# Mutating a minibinder against a Spongiactinospora transposase

The target is a transposase from Spongiactinospora, possibly a single domain of it.

Target sequence: MNSPFAREHYGKGREEGRLEGKASVLLSILTERGIPLSNADRERITTCTDPTLMDIWARRCLTISSTEELFAERPGA

Starting binder: EREREREREMKEILEEAVKILLKLYKKFAREYKNGGPKELRIFRNAIKEARKAFEDFEKNDIDEDEFIEIVAGILFEALLEIKEELKRKKKR

Modelled complex:
Amino acid sequence: MNSPFAREHYGKGREEGRLEGKASVLLSILTERGIPLSNADRERITTCTDPTLMDIWARRCLTISSTEELFAERPGA
Amino acid sequence: EREREREREMKEILEEAVKILLKLYKKFAREYKNGGPKELRIFRNAIKEARKAFEDFEKNDIDEDEFIEIVAGILFEALLEIKEELKRKKKR
Repeated sequence: MNSPFAREHYGKGREEGRLEGKASVLLSILTERGIPLSNADRERITTCTDPTLMDIWARRCLTISSTEELFAERPGA
Repeated sequence: EREREREREMKEILEEAVKILLKLYKKFAREYKNGGPKELRIFRNAIKEARKAFEDFEKNDIDEDEFIEIVAGILFEALLEIKEELKRKKKR
């Protein structure tokens, strides 16, 4: 646990706090773009605990046209 | 040519990101009934950084995937900072 990487990335609580902020911003961006958001879509975004997945969604949010594209395991063809 | 089509696509992404940033900055400022020079500096610096990223893309210093990633990061970081700063002022 005392490795340099663990110390640089420790504080999962800090990452979770920032993750909640990212989820809020993501929802705001999708709303301003007019992307339809179901209640299930909102719940999936707000309950996400994976910062890598959130960052993937963040990169997609400017180019997708639907939440199906946002959540896709593979980027569009 | 194909490269010019990609430049147009990336410019459209930049313009959309700037529009979103402006709309959400205004929305957050209204929600907290506050907005000041610090939040405005964050907003303006984010626009400058996003435009610089587009210049780097035009020069082929970064590719389109890197450009999209950089712009998305700039947008998210700016909005997080603006929202957190507005929250701090409200709690005082």

All structures and binding effects described here are computed predictions, and none has been measured.

## Isoleucine 20 to alanine, phenylalanine 28 to methionine

Is mutating the binder's isoleucine 20 to alanine and phenylalanine 28 to methionine bad news for binding?

Result: Yes, predicted binding suffers, so the starting design remains the parent sequence, the best so far. In the binder's first helix, Ile20 rests against the target's Ile29 and Arg33, whereas alanine only grazes the target's Glu32. Met28 loses the faint touch Phe28 makes with the target's Ser28. Lost hydrophobic packing is a plausible cause, though either mutation could contribute.

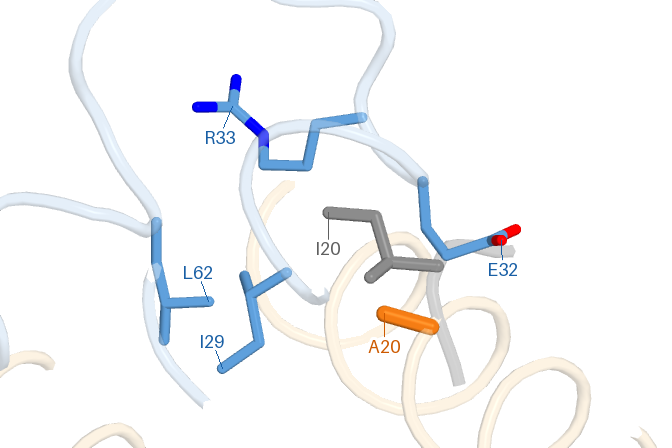
Isoleucine 20 to alanine near the target's Ile29, Glu32 and Arg33, with the old side chain gray, the new one orange and target residues blue. Here and below, any dashes link polar atoms that lie close in one sampled model; only those that persist from model to model count as bonds in the text.

## Phenylalanine 76 to valine

Is the phenylalanine 76 to valine variant a weaker or stronger partner for the target?

Result: Stronger, the prediction says, and it becomes the parent sequence. Phe76, in the binder's third helix, touches the target's Lys22, Val25, Leu26, Ile29, Ala58 and Cys61. Valine keeps only Ala58, and the binder shifts: its Val71 and Ala72 gain contact with the target's Leu62, while its Leu80 leaves the target's Val25. The bulky ring may have been preventing a better overall fit.

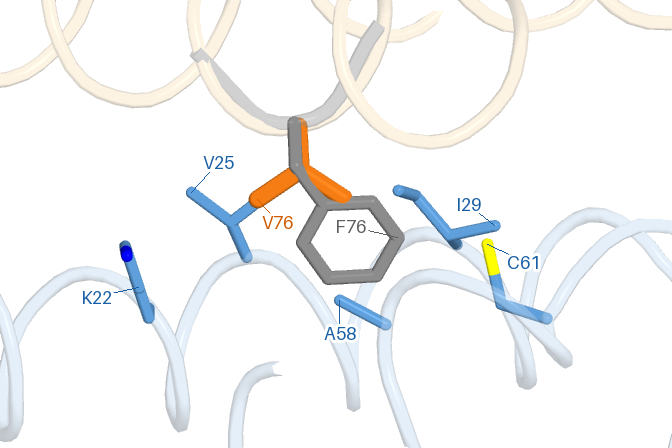
Phenylalanine 76 to valine near the target's Lys22, Val25, Ile29, Ala58 and Cys61, with the old binder overlaid on the new pose.

## Glutamate 84 to aspartate

If glutamate 84 to aspartate went into the binder, would the complex be more or less stable?

Result: About equally stable in the model, and the parent sequence stays. Neither side chain makes lasting contact with the target from this third-helix position, so shortening it while keeping its charge probably changes little.

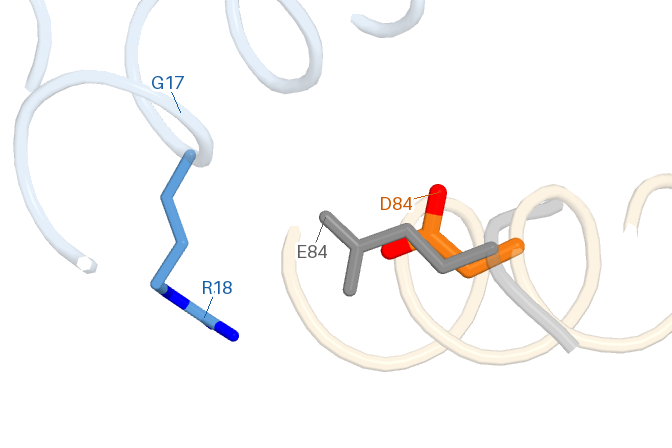
Glutamate 84 to aspartate, with the target's Gly17 and Arg18.

## Isoleucine 68 to alanine, leucine 80 to tyrosine

For binding, is the variant with isoleucine 68 to alanine and leucine 80 to tyrosine an improvement or a regression?

Result: A predicted improvement, and both third-helix mutations enter the parent sequence. Ile68 leans on the target's Thr63, while alanine only brushes Thr63 and Arg59. Tyr80 covers the same target residues as leucine: Arg18, Gly21 and Lys22. The binder's Ala17 loses the target's Leu62. A flat ring may suit the surface left open by glycine, but the contacts do not show which mutation helps.

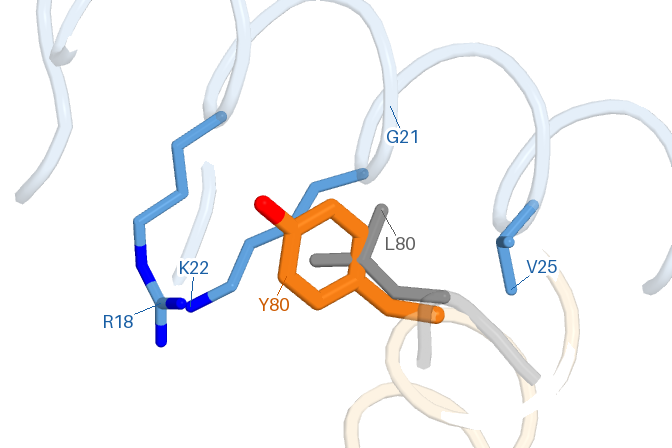
Leucine 80 to tyrosine, with the target's Arg18, Gly21, Lys22 and Val25.

## Isoleucine 13 to tyrosine, glutamate 77 to glutamine

Does mutating isoleucine 13 to tyrosine and glutamate 77 to glutamine help or harm binding?

Result: It greatly harms predicted binding, and both are dropped. In the first helix, Tyr13 keeps isoleucine's contact with the target's Leu62, adds Thr63 and hydrogen-bonds to the Arg59 backbone. In the third, Gln77 gives up glutamate's salt bridges to the target's Arg18 and Lys22.

Elsewhere, the binder's Phe28 meets the target's Ser28 and its Asp65 pairs with Arg59, but its Ile20 and Lys23 lose their interactions with the target's Glu32, and its Val71 loses Leu62. This rearrangement may be the cost, with neither mutation singled out.

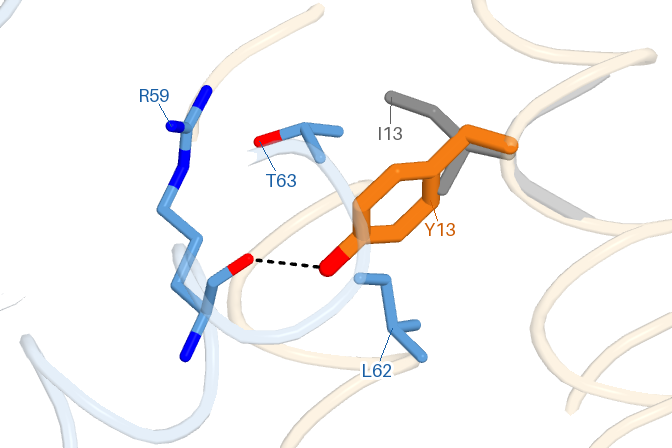
Isoleucine 13 to tyrosine near the target's Arg59, Leu62 and Thr63, with the old binder overlaid on the new pose.

## Glycine 73 to leucine

Is glycine 73 to leucine bad news for binding?

Result: No, the predicted effect is neutral, and the parent sequence keeps glycine. Gly73, in the third helix, hardly reaches the target's Ala58. Leucine settles against Ala58 and Arg59, and the binder's Glu69 gains a salt bridge to that arginine. There seems to be room here, but no reward for filling it.

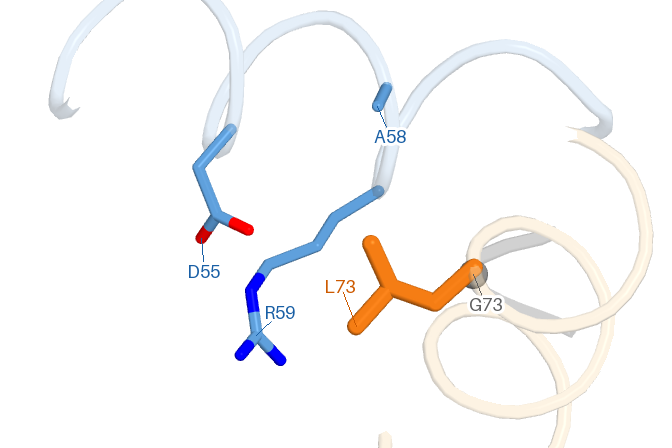
Glycine 73 to leucine, with the target's Asp55, Ala58 and Arg59.

## Leucine 75 to phenylalanine, tyrosine 80 to glutamine

Is the variant with leucine 75 to phenylalanine and tyrosine 80 to glutamine a weaker or stronger partner?

Result: Weaker, by prediction, so neither is kept. Leu75, in the third helix, touches the target's Ile29 and Leu62, and phenylalanine holds neither. Gln80 stays against the target's Gly21 and Lys22 and hydrogen-bonds to the Arg18 backbone. The binder's Ala17 regains the target's Leu62, and its Val76 reaches Lys22 and Val25. These gains apparently cannot offset losing leucine's hydrophobic fit, tyrosine's ring, or both.

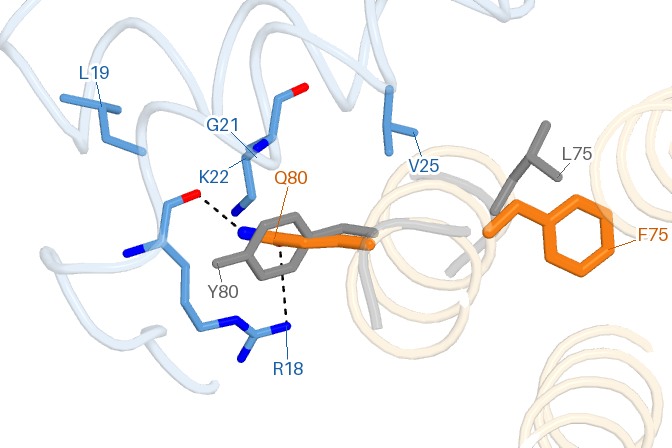
Tyrosine 80 to glutamine and leucine 75 to phenylalanine near the target's Arg18, Gly21, Lys22 and Val25, with the old binder overlaid on the new pose.

## Leucine 79 to methionine

With leucine 79 to methionine in the binder, would the complex be more or less stable?

Result: Much less stable in the model, so leucine stays. From the third helix, Leu79 spans the target's Val25 and Ile29, while methionine touches only Val25. Both are hydrophobic, which suggests that this patch needs leucine's compact, branched shape.

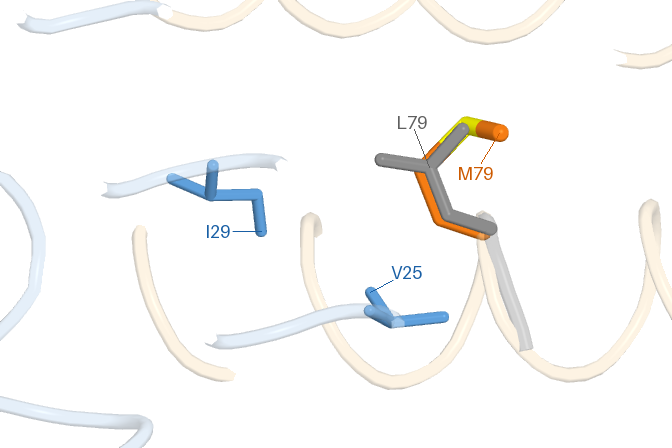
Leucine 79 to methionine, with the target's Val25 and Ile29.

## Glutamate 77 to asparagine

For binding, is the glutamate 77 to asparagine variant an improvement or a regression?

Result: Neither; it is predicted to be on par with the parent sequence, which stands. The short, neutral asparagine loses the salt bridges to the target's Arg18 and Lys22 and merely skims Lys22. Those bridges therefore look dispensable, and their loss alone is unlikely to explain the earlier variant carrying Gln77.

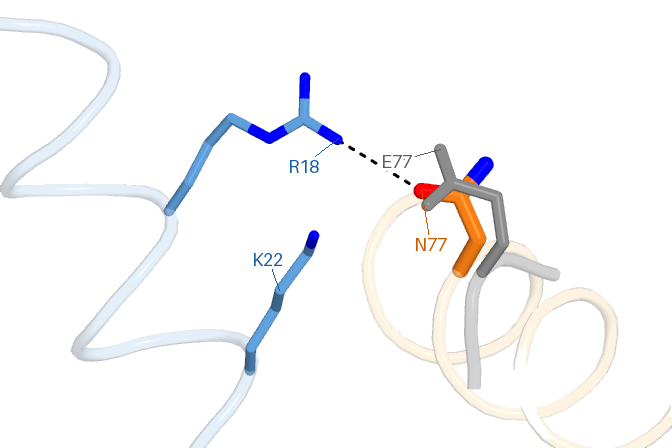
Glutamate 77 to asparagine, with the target's Arg18 and Lys22.

## Glutamate 77 to proline

Does glutamate 77 to proline help or harm binding?

Result: It harms predicted binding severely and is discarded. Beyond the same salt bridges, the binder's Val71, Leu75 and Val76 lose the target's Leu62, Ile29 and Ala58, respectively, although its Ile13 gains Thr63 and its Ala17 gains Leu62. Since asparagine is tolerated, the likely problem is the backbone: proline cannot donate a helical hydrogen bond and may distort the third helix.

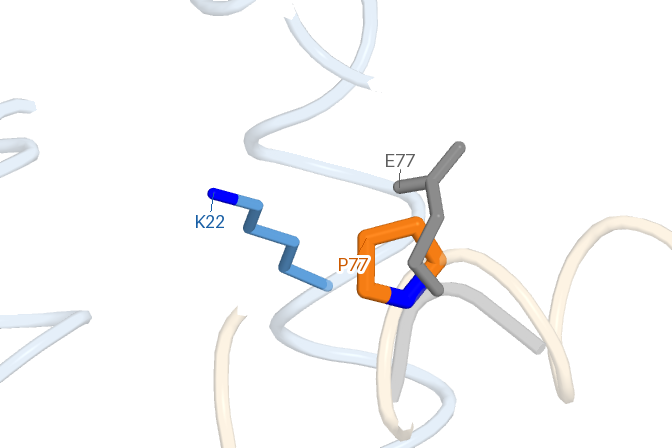
Glutamate 77 to proline near the target's Lys22, with the old binder overlaid on the new pose.

## Lysine 23 to histidine

Is lysine 23 to histidine bad news for binding?

Result: No, predicted binding hardly moves, and the parent sequence is unchanged. Lys23, in the first helix, lies against the target's Glu32 and forms a salt bridge with it. Histidine keeps the contact and offers a hydrogen bond instead, which seems to serve equally well.

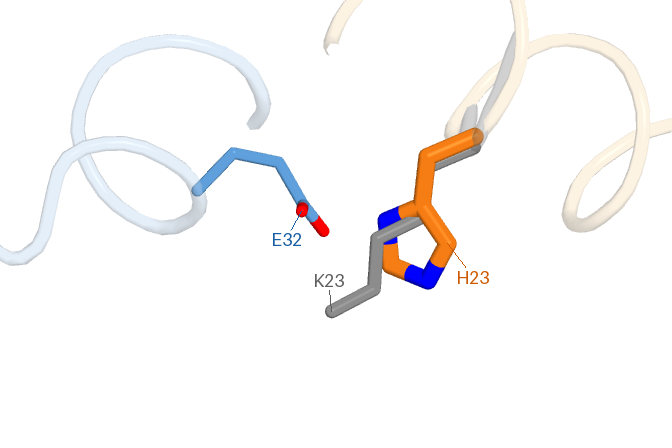
Lysine 23 to histidine, with the target's Glu32.

## Lysine 23 to tyrosine

Is the lysine 23 to tyrosine variant a weaker or stronger partner?

Result: Neither, according to the prediction, so lysine remains. Tyrosine rests on the target's Glu32 with no salt bridge or hydrogen bond. Together with histidine, this suggests that position 23 needs no positive charge.

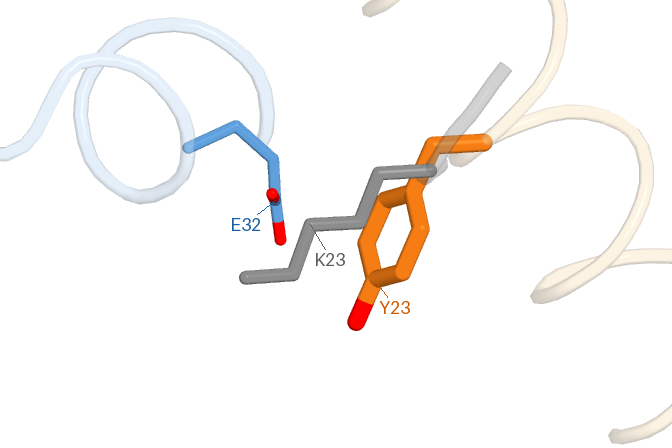
Lysine 23 to tyrosine, with the target's Glu32.

## Glutamate 16 to tyrosine, leucine 79 to phenylalanine

If glutamate 16 to tyrosine and leucine 79 to phenylalanine went in together, would the complex be more or less stable?

Result: Far less stable, as modelled, and neither is adopted. In the parent sequence, first-helix Glu16 forms a salt bridge with the target's Arg33, and Leu79 contacts the target's Val25 and Ile29. The variant cannot be placed reliably on the target, so its contacts are unknown. The methionine result makes position 79 a suspect, but Tyr16 may share the blame.

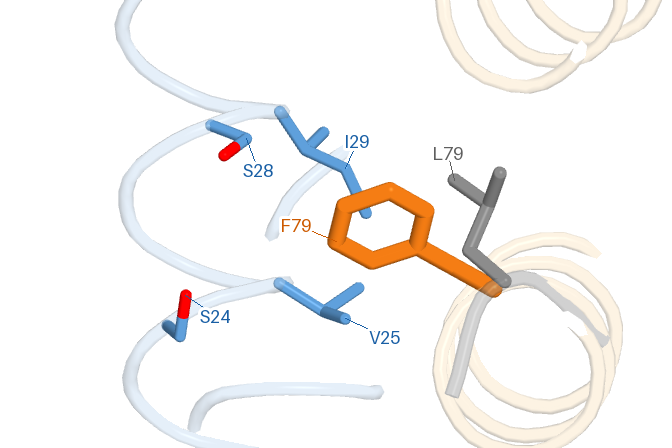
Leucine 79 to phenylalanine near the target's Ser24, Val25, Ser28 and Ile29, with the variant overlaid on the earlier design's pose.

## Alanine 72 to methionine

For binding, is the alanine 72 to methionine variant an improvement or a regression?

Result: A large predicted regression, so alanine stays. Ala72, in the third helix, sits against the target's Arg59 and Leu62. Methionine adds Ala58, but the binder moves: its Val71 and Leu75 lose the target's Leu62, and its Ile20 loses Glu32. The longer side chain probably acts as a wedge in a close-fitting spot.

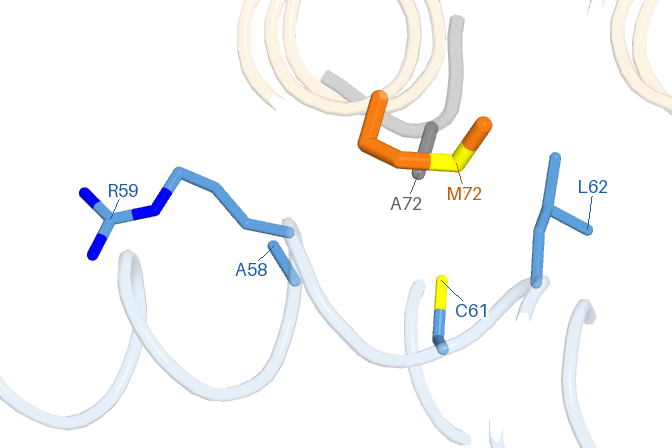
Alanine 72 to methionine, with the target's Ala58, Arg59, Cys61 and Leu62.

## Leucine 24 to arginine, tyrosine 80 to phenylalanine

Does mutating leucine 24 to arginine and tyrosine 80 to phenylalanine help or harm binding?

Result: It harms predicted binding, and the parent sequence stands. First-helix Leu24 touches the target's Ser28, Ile29 and Glu32. Arginine adds a hydrogen bond to Ser28 and a salt bridge to Glu32 but loses Ile29. Phe80 keeps tyrosine's contacts, and the binder's Val76 gains the target's Val25. Trading hydrophobic cover of Ile29 for polar bonds may be costly, though the missing tyrosine hydroxyl could also matter.

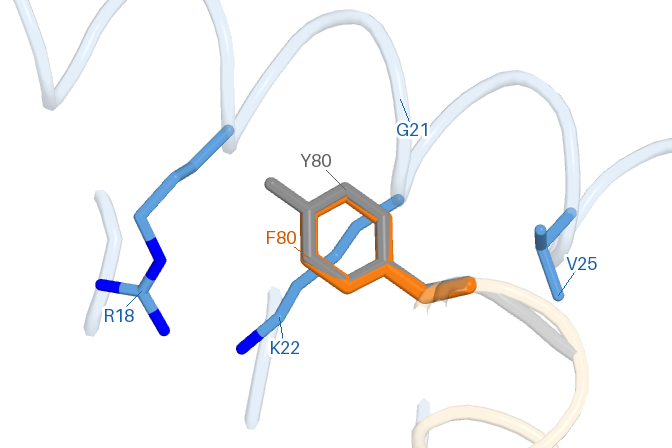
Tyrosine 80 to phenylalanine, with the target's Arg18, Gly21, Lys22 and Val25.

## Aspartate 56 to glutamate, isoleucine 70 to glutamate

Is mutating aspartate 56 to glutamate and isoleucine 70 to glutamate bad news for binding?

Result: No, the predicted news is neutral, and neither is carried forward. The positions lie in the binder's second and third helices, respectively. Neither engages the target consistently before or after, which probably explains the indifference.

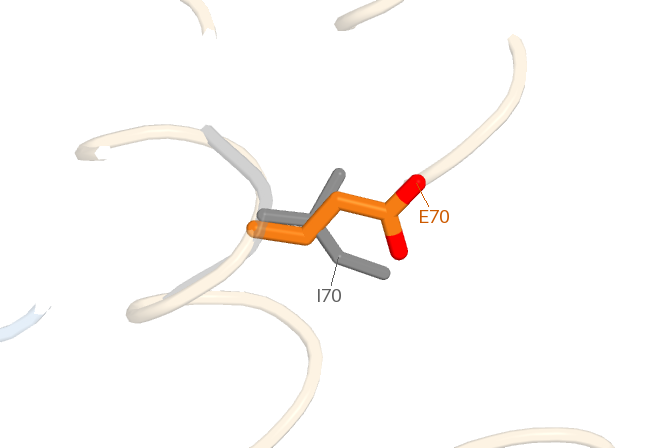
Isoleucine 70 to glutamate, with no target residue near enough to draw.

## Glutamate 16 to serine

Is the glutamate 16 to serine variant a weaker or stronger partner?

Result: Neither, in the model, and glutamate is retained. Serine drops the salt bridge to the target's Arg33 and makes no lasting replacement contact. That bridge appears optional, so its loss alone probably does not explain the Tyr16 and Phe79 variant.

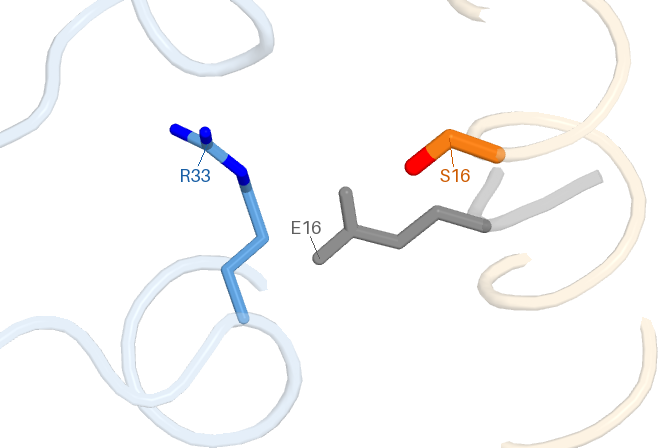
Glutamate 16 to serine, with the target's Arg33.

## The overall best design

The best design carries isoleucine 68 to alanine, phenylalanine 76 to valine and leucine 80 to tyrosine. It is predicted to bind far better than the starting design, with a confidently modelled interface.

Final binder: EREREREREMKEILEEAVKILLKLYKKFAREYKNGGPKELRIFRNAIKEARKAFEDFEKNDIDEDEFAEIVAGILVEALYEIKEELKRKKKR

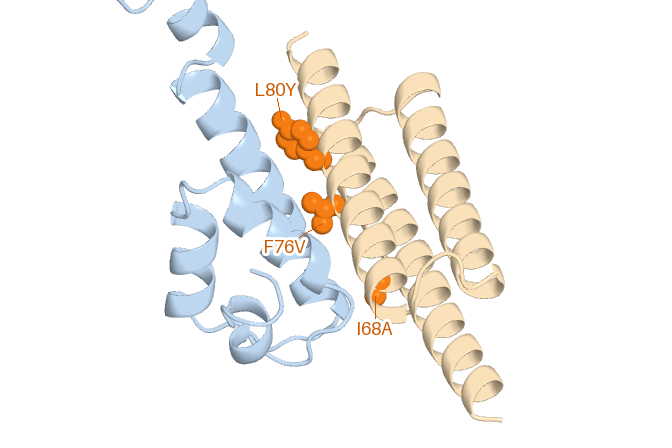
The whole final complex, with the target pale blue, the binder pale orange and side chains that differ from the start as orange spheres.

## What this target wants from a binder

The predictions favor close-fitting aliphatic side chains over the target's Val25, Ile29 and Leu62. The clearest case is the binder's Leu79, where even methionine is costly. Its Ile20, Leu24 and Leu75 also cover Ile29 and look worth keeping, although each was changed only alongside another mutation.

Near the target's Ala58, Arg59 and Leu62, the predictions favor small residues: alanine at binder position 72 and valine at 76, with neighboring Val71 reaching Leu62. They also favor Tyr80, over the target's Arg18, Gly21 and Lys22, in combination with Ala68.

The salt bridges from binder positions 16, 23 and 77 each appear dispensable, and positions 56, 70, 73 and 84 tolerate the changes tried. The predictions argue against bulk at 72 or 76, proline at 77, and adding contacts at the expense of the hydrophobic fit around them.